# Nanobody design against Vibrio cholerae VC_A0354

The surface that the nanobody covered on VC_A0354, a UPF0157 protein from Vibrio cholerae serotype O1, had three parts: a leucine-bearing loop with adjoining strands, a helical patch rich in phenylalanine, and a helix carrying many charged side chains.

Target sequence: MSRGGFGGLCLGLVVMRCQPLRRALCLLGDNMQFYKADEYQASCENLYRKYELEIAALLPDASIEHIGTSSIPNAVSKGDLDILVGVNGKELENAVKLLSTLGFNEKSDTLRTPELCMLENSSGEDVAFQVVANGSEFEFFVGFRDKLRKNPELVQRYNELKISCTGWSHEEYRRKKSAFIERVLGQA

Starting nanobody: EVQLVESGGGLVQPGRSLTLSCAASGFSIDYSIVGWYRQAPGKQRELVAAISIIKIYYADSVKGRFTISRDNAKNSIYLQMNSLRPEDTALYYCAALDRFTLPSYWGQGTQVTVSS

Co-folded model of the target and the binder:
Amino acid sequence: MSRGGFGGLCLGLVVMRCQPLRRALCLLGDNMQFYKADEYQASCENLYRKYELEIAALLPDASIEHIGTSSIPNAVSKGDLDILVGVNGKELENAVKLLSTLGFNEKSDTLRTPELCMLENSSGEDVAFQVVANGSEFEFFVGFRDKLRKNPELVQRYNELKISCTGWSHEEYRRKKSAFIERVLGQA
Amino acid sequence: EVQLVESGGGLVQPGRSLTLSCAASGFSIDYSIVGWYRQAPGKQRELVAAISIIKIYYADSVKGRFTISRDNAKNSIYLQMNSLRPEDTALYYCAALDRFTLPSYWGQGTQVTVSS
């Protein structure tokens, strides 16, 4: 099964997102829709703080980071929230089990390794946990965020790329997004 | 548009070897995490081996017998399976994760049957 149910899938219902007033727009198509920062970031930040506390209660030694577009000031976004949960690699399986008590379960159809497990919310909120091993290559999530936080011109370029994809498929957007991230991280 | 196509499965006797191949199209595996998973009847799908840019992972049950590799120029992933055992019988899936955007892609699977 492909990665269906992605972000904007509404199944005839309003999908809970960081942008409550815009949820119904996702029902009207599979095409990319983007919100300006002031339309969604306050809600995403509140939701991040809620989950940060809940994760810290279960995993007091975990590194917890707001990552992805919603963590970057002035970035346009679909309104989804990504949270990085960094743990000792030997503790990753236990961390995944504990986080399931918050209603976050391993995404079916996602590749899992000993250093990466992606969890999605079962309640309809567009929130994902990226459970990663400390010191692993997946710390790039924080590196990308930090580069954009320090460079408003890169954020403007990222926004222009996203807006140029308005009305395009999610797959086309993902390809352009991946190329942009690669370039920012300096290997392209 | 995105495809992963496995090949190389078949029926083999215990102790023999097989090489599985997976050709990717519609995306580049250069920055992907790629891997092989298997599912025996009535069991959950399990990791067999995965390879990232910097690290290789093997399930304990195959360590020392199986070798994963990738050829980025051919956009292909391989699994060399040596010293095959009946418990290696399963449907083997190629999988890729786009490291940066995190969508996962799965092939249709290729059957490996180890039987005398």

All structures and binding outcomes here came from computation, not measurement. Numbering runs sequentially along each chain, without an antibody scheme.

Initially, the binder's CDR3 reached all three parts, while CDR2 met target Glu115 and Glu137. CDR1 and the framework helped surround target Leu111. Every substitution was made in the binder, and each mutant was built from and compared with the reference, the best design up to that point.

1. Isoleucine 53, a CDR2 residue that grazed target Glu137, was changed to lysine. The substitution was predicted to be slightly helpful and was carried forward. Lys53 made no lasting target contact, so the contacts did not explain the gain.

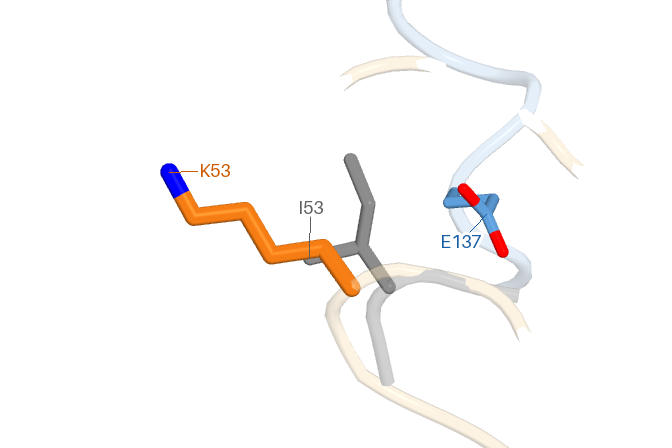
Isoleucine 53 to lysine near target Glu137, with the old side chain gray, the new one orange and target residues blue. Only one of the repeated predictions is pictured each time, with dashes for its possible hydrogen bonds; the discussion ignores those that don't recur across predictions.

2. In CDR3, phenylalanine 100 went to glycine and proline 103 to histidine. The phenylalanine had lain against target Phe140, Ser178, Ile181, Glu182 and Leu185, and the proline against target Arg174. Predicted to be very helpful, the pair entered the reference. Gly100 only skimmed the helix, His103 stayed on target Arg174, and binder Arg99 switched its salt bridge from target Glu137 to Glu182. Removing the ring may have allowed that switch, although this mutant isolated neither substitution.

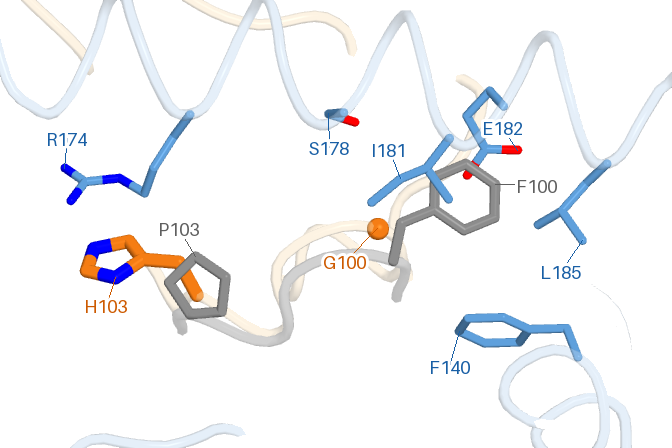
Phenylalanine 100 to glycine and proline 103 to histidine, with target Phe140, Arg174, Ile181 and Glu182.

3. This mutant changed aspartate 30 to serine, isoleucine 54 to leucine and serine 104 to threonine. Asp30 had no steady partner, Ile54 touched target Glu137, and Ser104 touched target Thr110 and hydrogen-bonded to the Leu111 backbone. The set was predicted to be probably harmful and was dropped. Those contacts survived, but binder Tyr57 lost target Thr113 and Glu115, a possible cause.

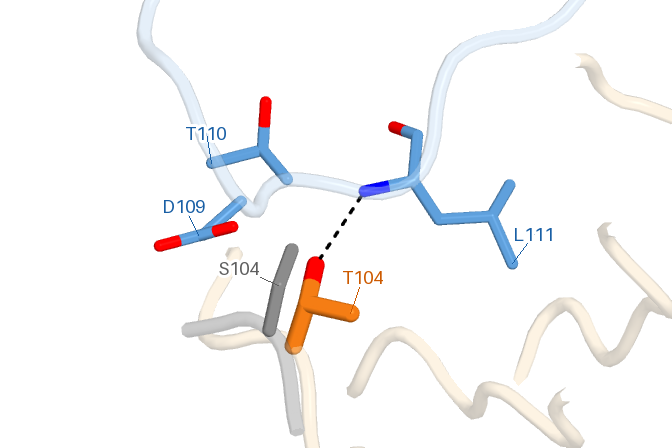
Serine 104 to threonine beside target Asp109, Thr110 and Leu111.

4. Lysine 55, salt-bridged to target Glu115, went to arginine, and threonine 101, against target Arg174, Lys177 and Ser178, went to valine. The pair was predicted to be harmless but no improvement, so the reference stood. Arg55 kept the bridge and Val101 the same three neighbors, suggesting that preserving charge and shape sufficed.

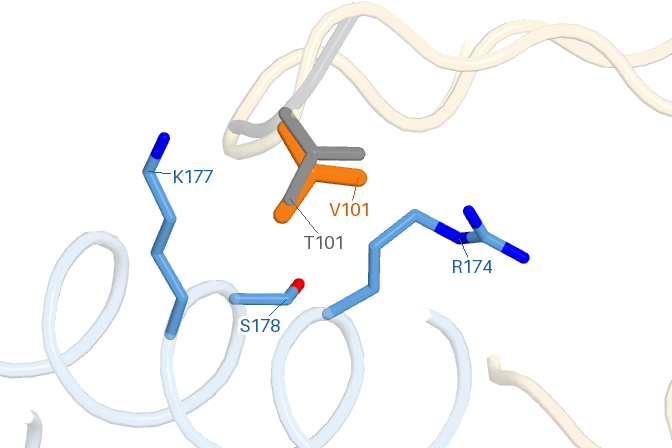
Threonine 101 to valine among target Arg174, Lys177 and Ser178.

5. Glycine 35 was changed to tyrosine and alanine 95 to phenylalanine. Both small residues had lightly touched target Leu111. The combination was predicted to be very harmful and was discarded. The nanobody could no longer be placed reliably, perhaps because one or both rings filled the space that the leucine needed.

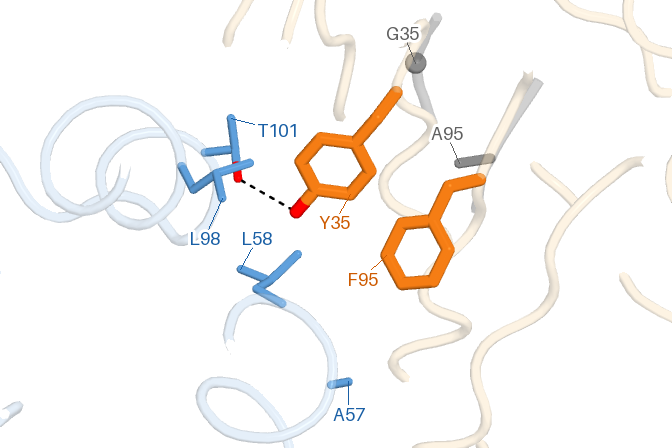
Glycine 35 to tyrosine and alanine 95 to phenylalanine, with the old binder overlaid on the new pose near target Ala57, Leu58, Leu98 and Thr101.

6. Isoleucine 33 and tyrosine 57 each went to tryptophan, and leucine 102 to isoleucine. On the target, Ile33 had touched Leu111 and Phe138, Tyr57 had spanned Thr113 to Glu115, and Leu102 had met Gln130 and Phe141. The trio, predicted to be harmful, was not kept. Trp33 added target Thr113 and Ile102 found hydrophobic partners, but Trp57 retained only target Pro114. Weaker loop contact from position 57 may have outweighed the additions.

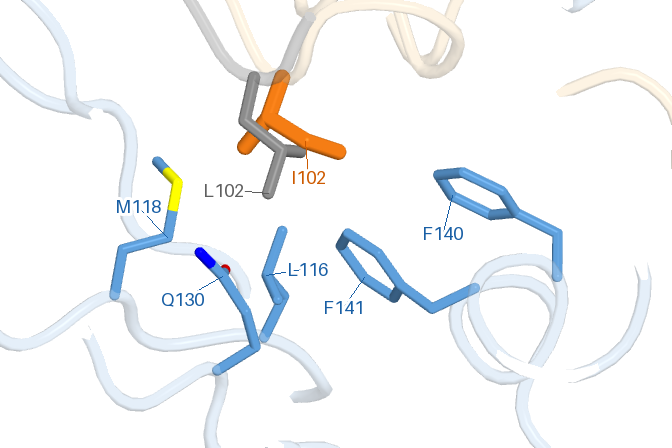
Leucine 102 to isoleucine near target Met118, Gln130, Phe140 and Phe141.

7. Isoleucine 33 to tryptophan was next paired with threonine 101 to aspartate. The isoleucine had touched target Leu111 and Phe138, and the threonine target Arg174, Lys177 and Ser178. This pairing was predicted to be severely harmful and was rejected. Trp33 gained target Glu137 and Phe140, but Asp101 lost target Lys177, and binder Tyr57 lost target Thr113 and its hydrogen bond to Glu115. Crowding by tryptophan or partial burial of the carboxylate could have been responsible.

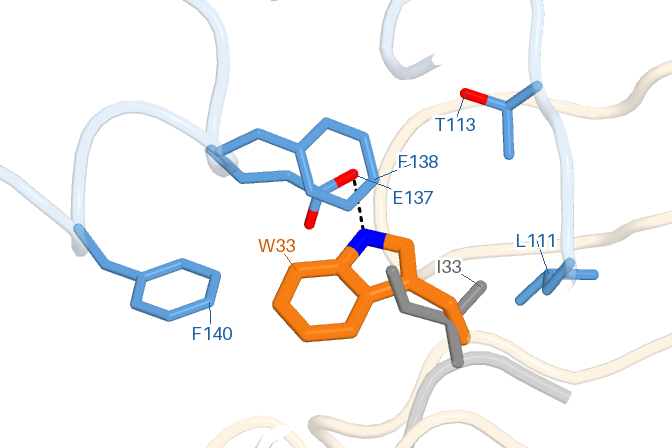
Isoleucine 33 to tryptophan among target Leu111, Glu137, Phe138 and Phe140.

8. Leucine 97, resting on target Leu111, went to phenylalanine, and serine 104, bonded to that residue's backbone, went to glutamine. The predicted effect was neutral, leaving the reference unchanged. Phe97 added target Met118 and Gln104 reached target Asp109, but binder positions 37 and 104 lost their hydrogen bonds to the loop backbone. Gains and losses plausibly cancelled.

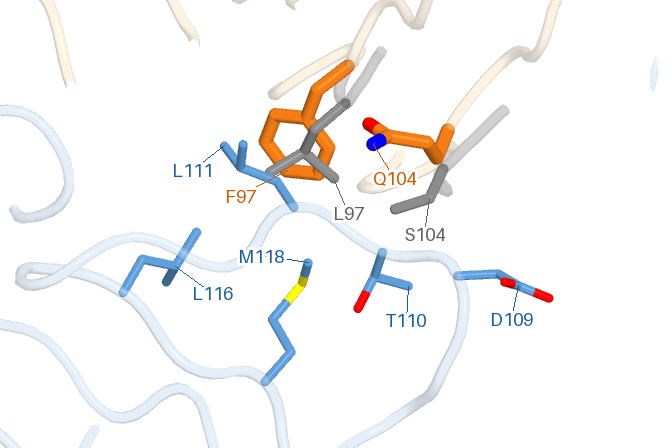
Leucine 97 to phenylalanine and serine 104 to glutamine, with target Asp109, Thr110, Leu111 and Met118.

9. Histidine 103, lying against target Arg174, was changed to phenylalanine. This was predicted to be harmful, with some doubt, and histidine stayed. Phe103 still touched the arginine, so the contacts offered little explanation, though a ring with a polar group may suit that charged neighbor better.

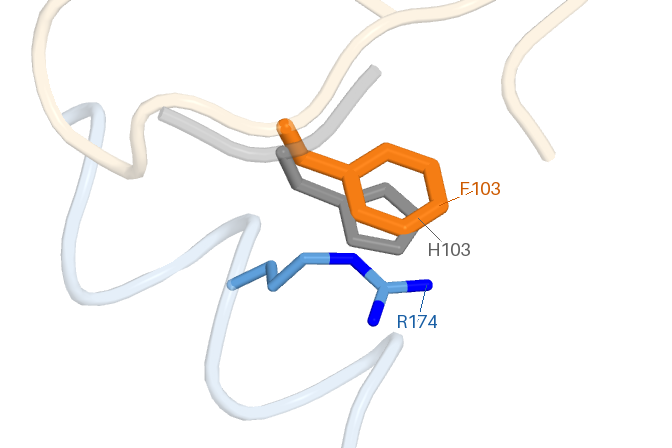
Histidine 103 to phenylalanine beside target Arg174.

10. Three substitutions came together: isoleucine 33 to valine, lysine 53 to glutamine and histidine 103 to tyrosine. Ile33 had touched target Leu111 and Phe138, His103 had touched target Arg174, and Lys53 had no regular partner. They were predicted to be slightly helpful, and this mutant became the reference. The contacts were unchanged and singled out none of the three.

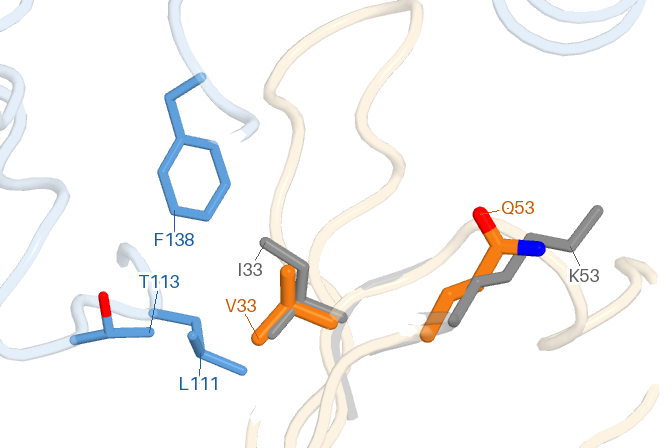
Isoleucine 33 to valine and lysine 53 to glutamine, with target Leu111, Thr113 and Phe138.

11. Tyrosine 57 went to histidine, glycine 100 to phenylalanine and serine 104 to threonine. On the target, Tyr57 had covered Thr113 to Glu115, Gly100 had brushed the charged helix, and Ser104 had held Thr110 and Leu111. Together they were predicted to be harmful and were set aside. His57 kept only target Pro114, while Thr104 preserved the backbone bond. Phe100 covered the helix, but binder Arg99 moved from target Glu182 back to Glu137, possibly a poorer arrangement.

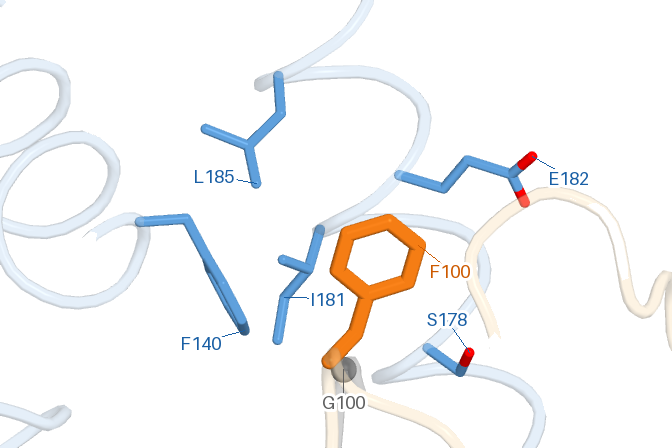
Glycine 100 to phenylalanine near target Phe140, Ile181, Glu182 and Leu185.

12. Lysine 55 to arginine was combined with glycine 100 to phenylalanine. The lysine had paired with target Glu115, and the glycine had grazed target Lys177, Ile181 and Glu182. The reference was retained, as the pair was predicted to be harmful. Arg55 kept the salt bridge, while Phe100 took over packing on target Phe140 and Glu182 from binder Arg99. Since mutant 4 had tolerated Arg55, phenylalanine was the likelier cause.

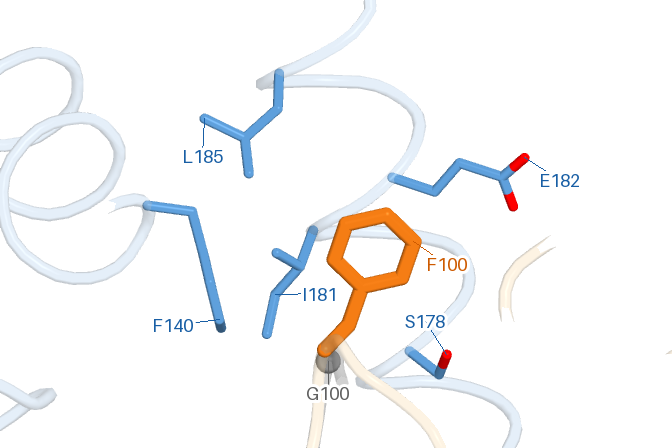
Glycine 100 to phenylalanine with target Phe140, Ser178, Ile181, Glu182 and Leu185.

13. Tyrosine 57, which lay along target Thr113 and Pro114 and hydrogen-bonded to Glu115, was changed to asparagine. The substitution was predicted to be harmful and went no further. Asn57 touched only the proline, probably being too short to span the loop.

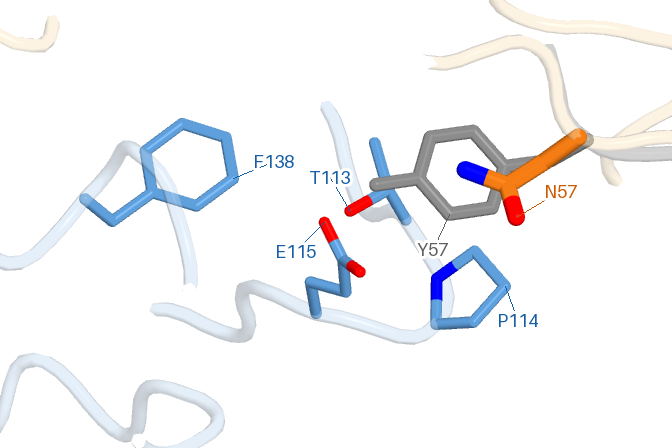
Tyrosine 57 to asparagine beside target Thr113, Pro114 and Glu115.

14. Glycine 100, in faint contact with the charged target helix, went to tryptophan. Predicted to be harmless, it brought no gain and was not adopted. Trp100 spread from target Phe140 to Leu185 and Gly186, but binder Tyr31 lost target Glu182 and binder Arg99 lost target Phe140. The new packing may have offset those losses, so size alone could not explain the results with phenylalanine.

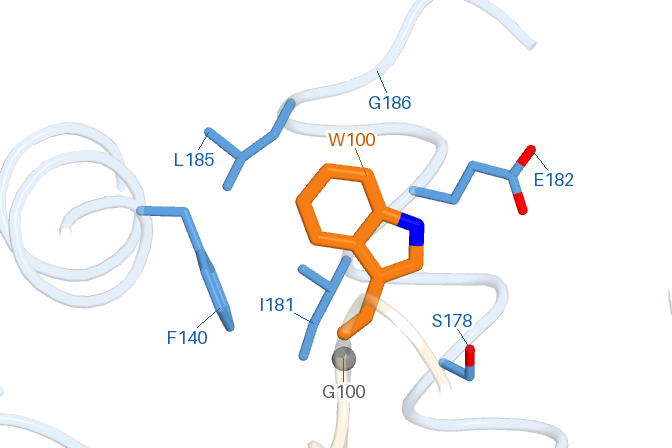
Glycine 100 to tryptophan near target Phe140, Ile181, Glu182, Leu185 and Gly186.

15. Tyrosine 57, on target Thr113 to Glu115, went to histidine, and serine 104, on target Thr110 and Leu111, went to threonine. The pair was predicted to make little difference, and the reference remained. His57 held target Thr113 and Pro114, and Thr104 kept the backbone bond. Mutant 11 differed only by Phe100, which implicated that residue in its predicted harm.

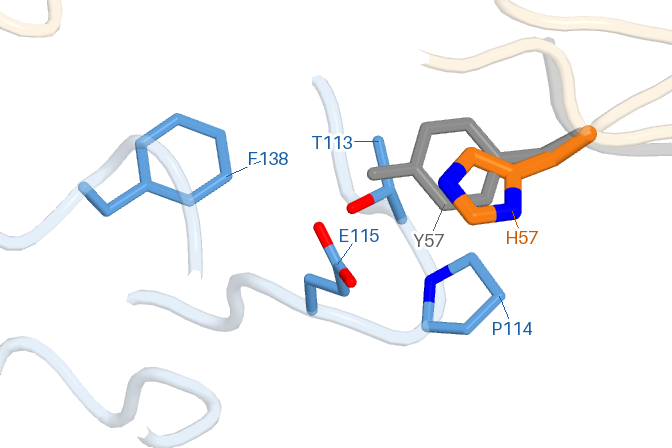
Tyrosine 57 to histidine beside target Thr113, Pro114 and Glu115.

16. Tyrosine 103, resting against target Arg174, was changed to aspartate. This was predicted to be harmful, and tyrosine was kept. Asp103 formed a salt bridge with the arginine, but binder Thr101 lost target Lys177 and Ser178. The ion pair apparently could not repay the loss of the ring and nearby packing.

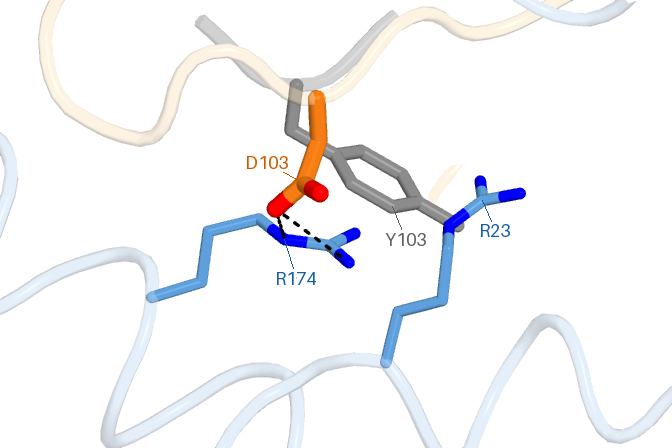
Tyrosine 103 to aspartate with target Arg23 and Arg174.

The best design overall was mutant 10, carrying isoleucine 33 to valine, isoleucine 53 to glutamine, phenylalanine 100 to glycine and proline 103 to tyrosine. It was predicted to be far better than the start, with moderate confidence in its modelled interface.

Final nanobody: EVQLVESGGGLVQPGRSLTLSCAASGFSIDYSVVGWYRQAPGKQRELVAAISQIKIYYADSVKGRFTISRDNAKNSIYLQMNSLRPEDTALYYCAALDRGTLYSYWGQGTQVTVSS

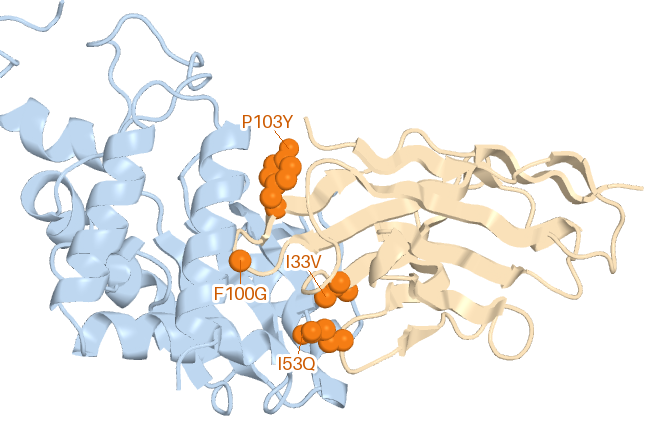
The final complex, with the target pale blue, the binder pale orange and side chains that differ from the start as orange spheres.

At the target loop, the predictions favored modest hydrophobic residues around Leu111, such as binder Val33 and Leu97, with small residues at binder positions 35 and 95. Binder Tyr37, Ser104 and Trp106 supplied hydrogen bonds to the loop backbone. They also favored a positive charge at binder position 55 facing target Glu115, and tyrosine at 57, with histidine tolerated. Every mutant in which that position was seen to lose target Thr113 was predicted to be harmful or probably so.

Along the helices, the predictions favored glycine at binder position 100, with binder Arg99 reaching target Glu182, a small branched residue at binder position 101, and tyrosine or histidine at 103 against target Arg174. In the binder, they argued against Phe100, Asn57, Asp103, paired large rings at 35 and 95, and the combinations containing Trp33. Added packing or a new salt bridge was no assurance of better predicted binding when neighboring contacts were lost.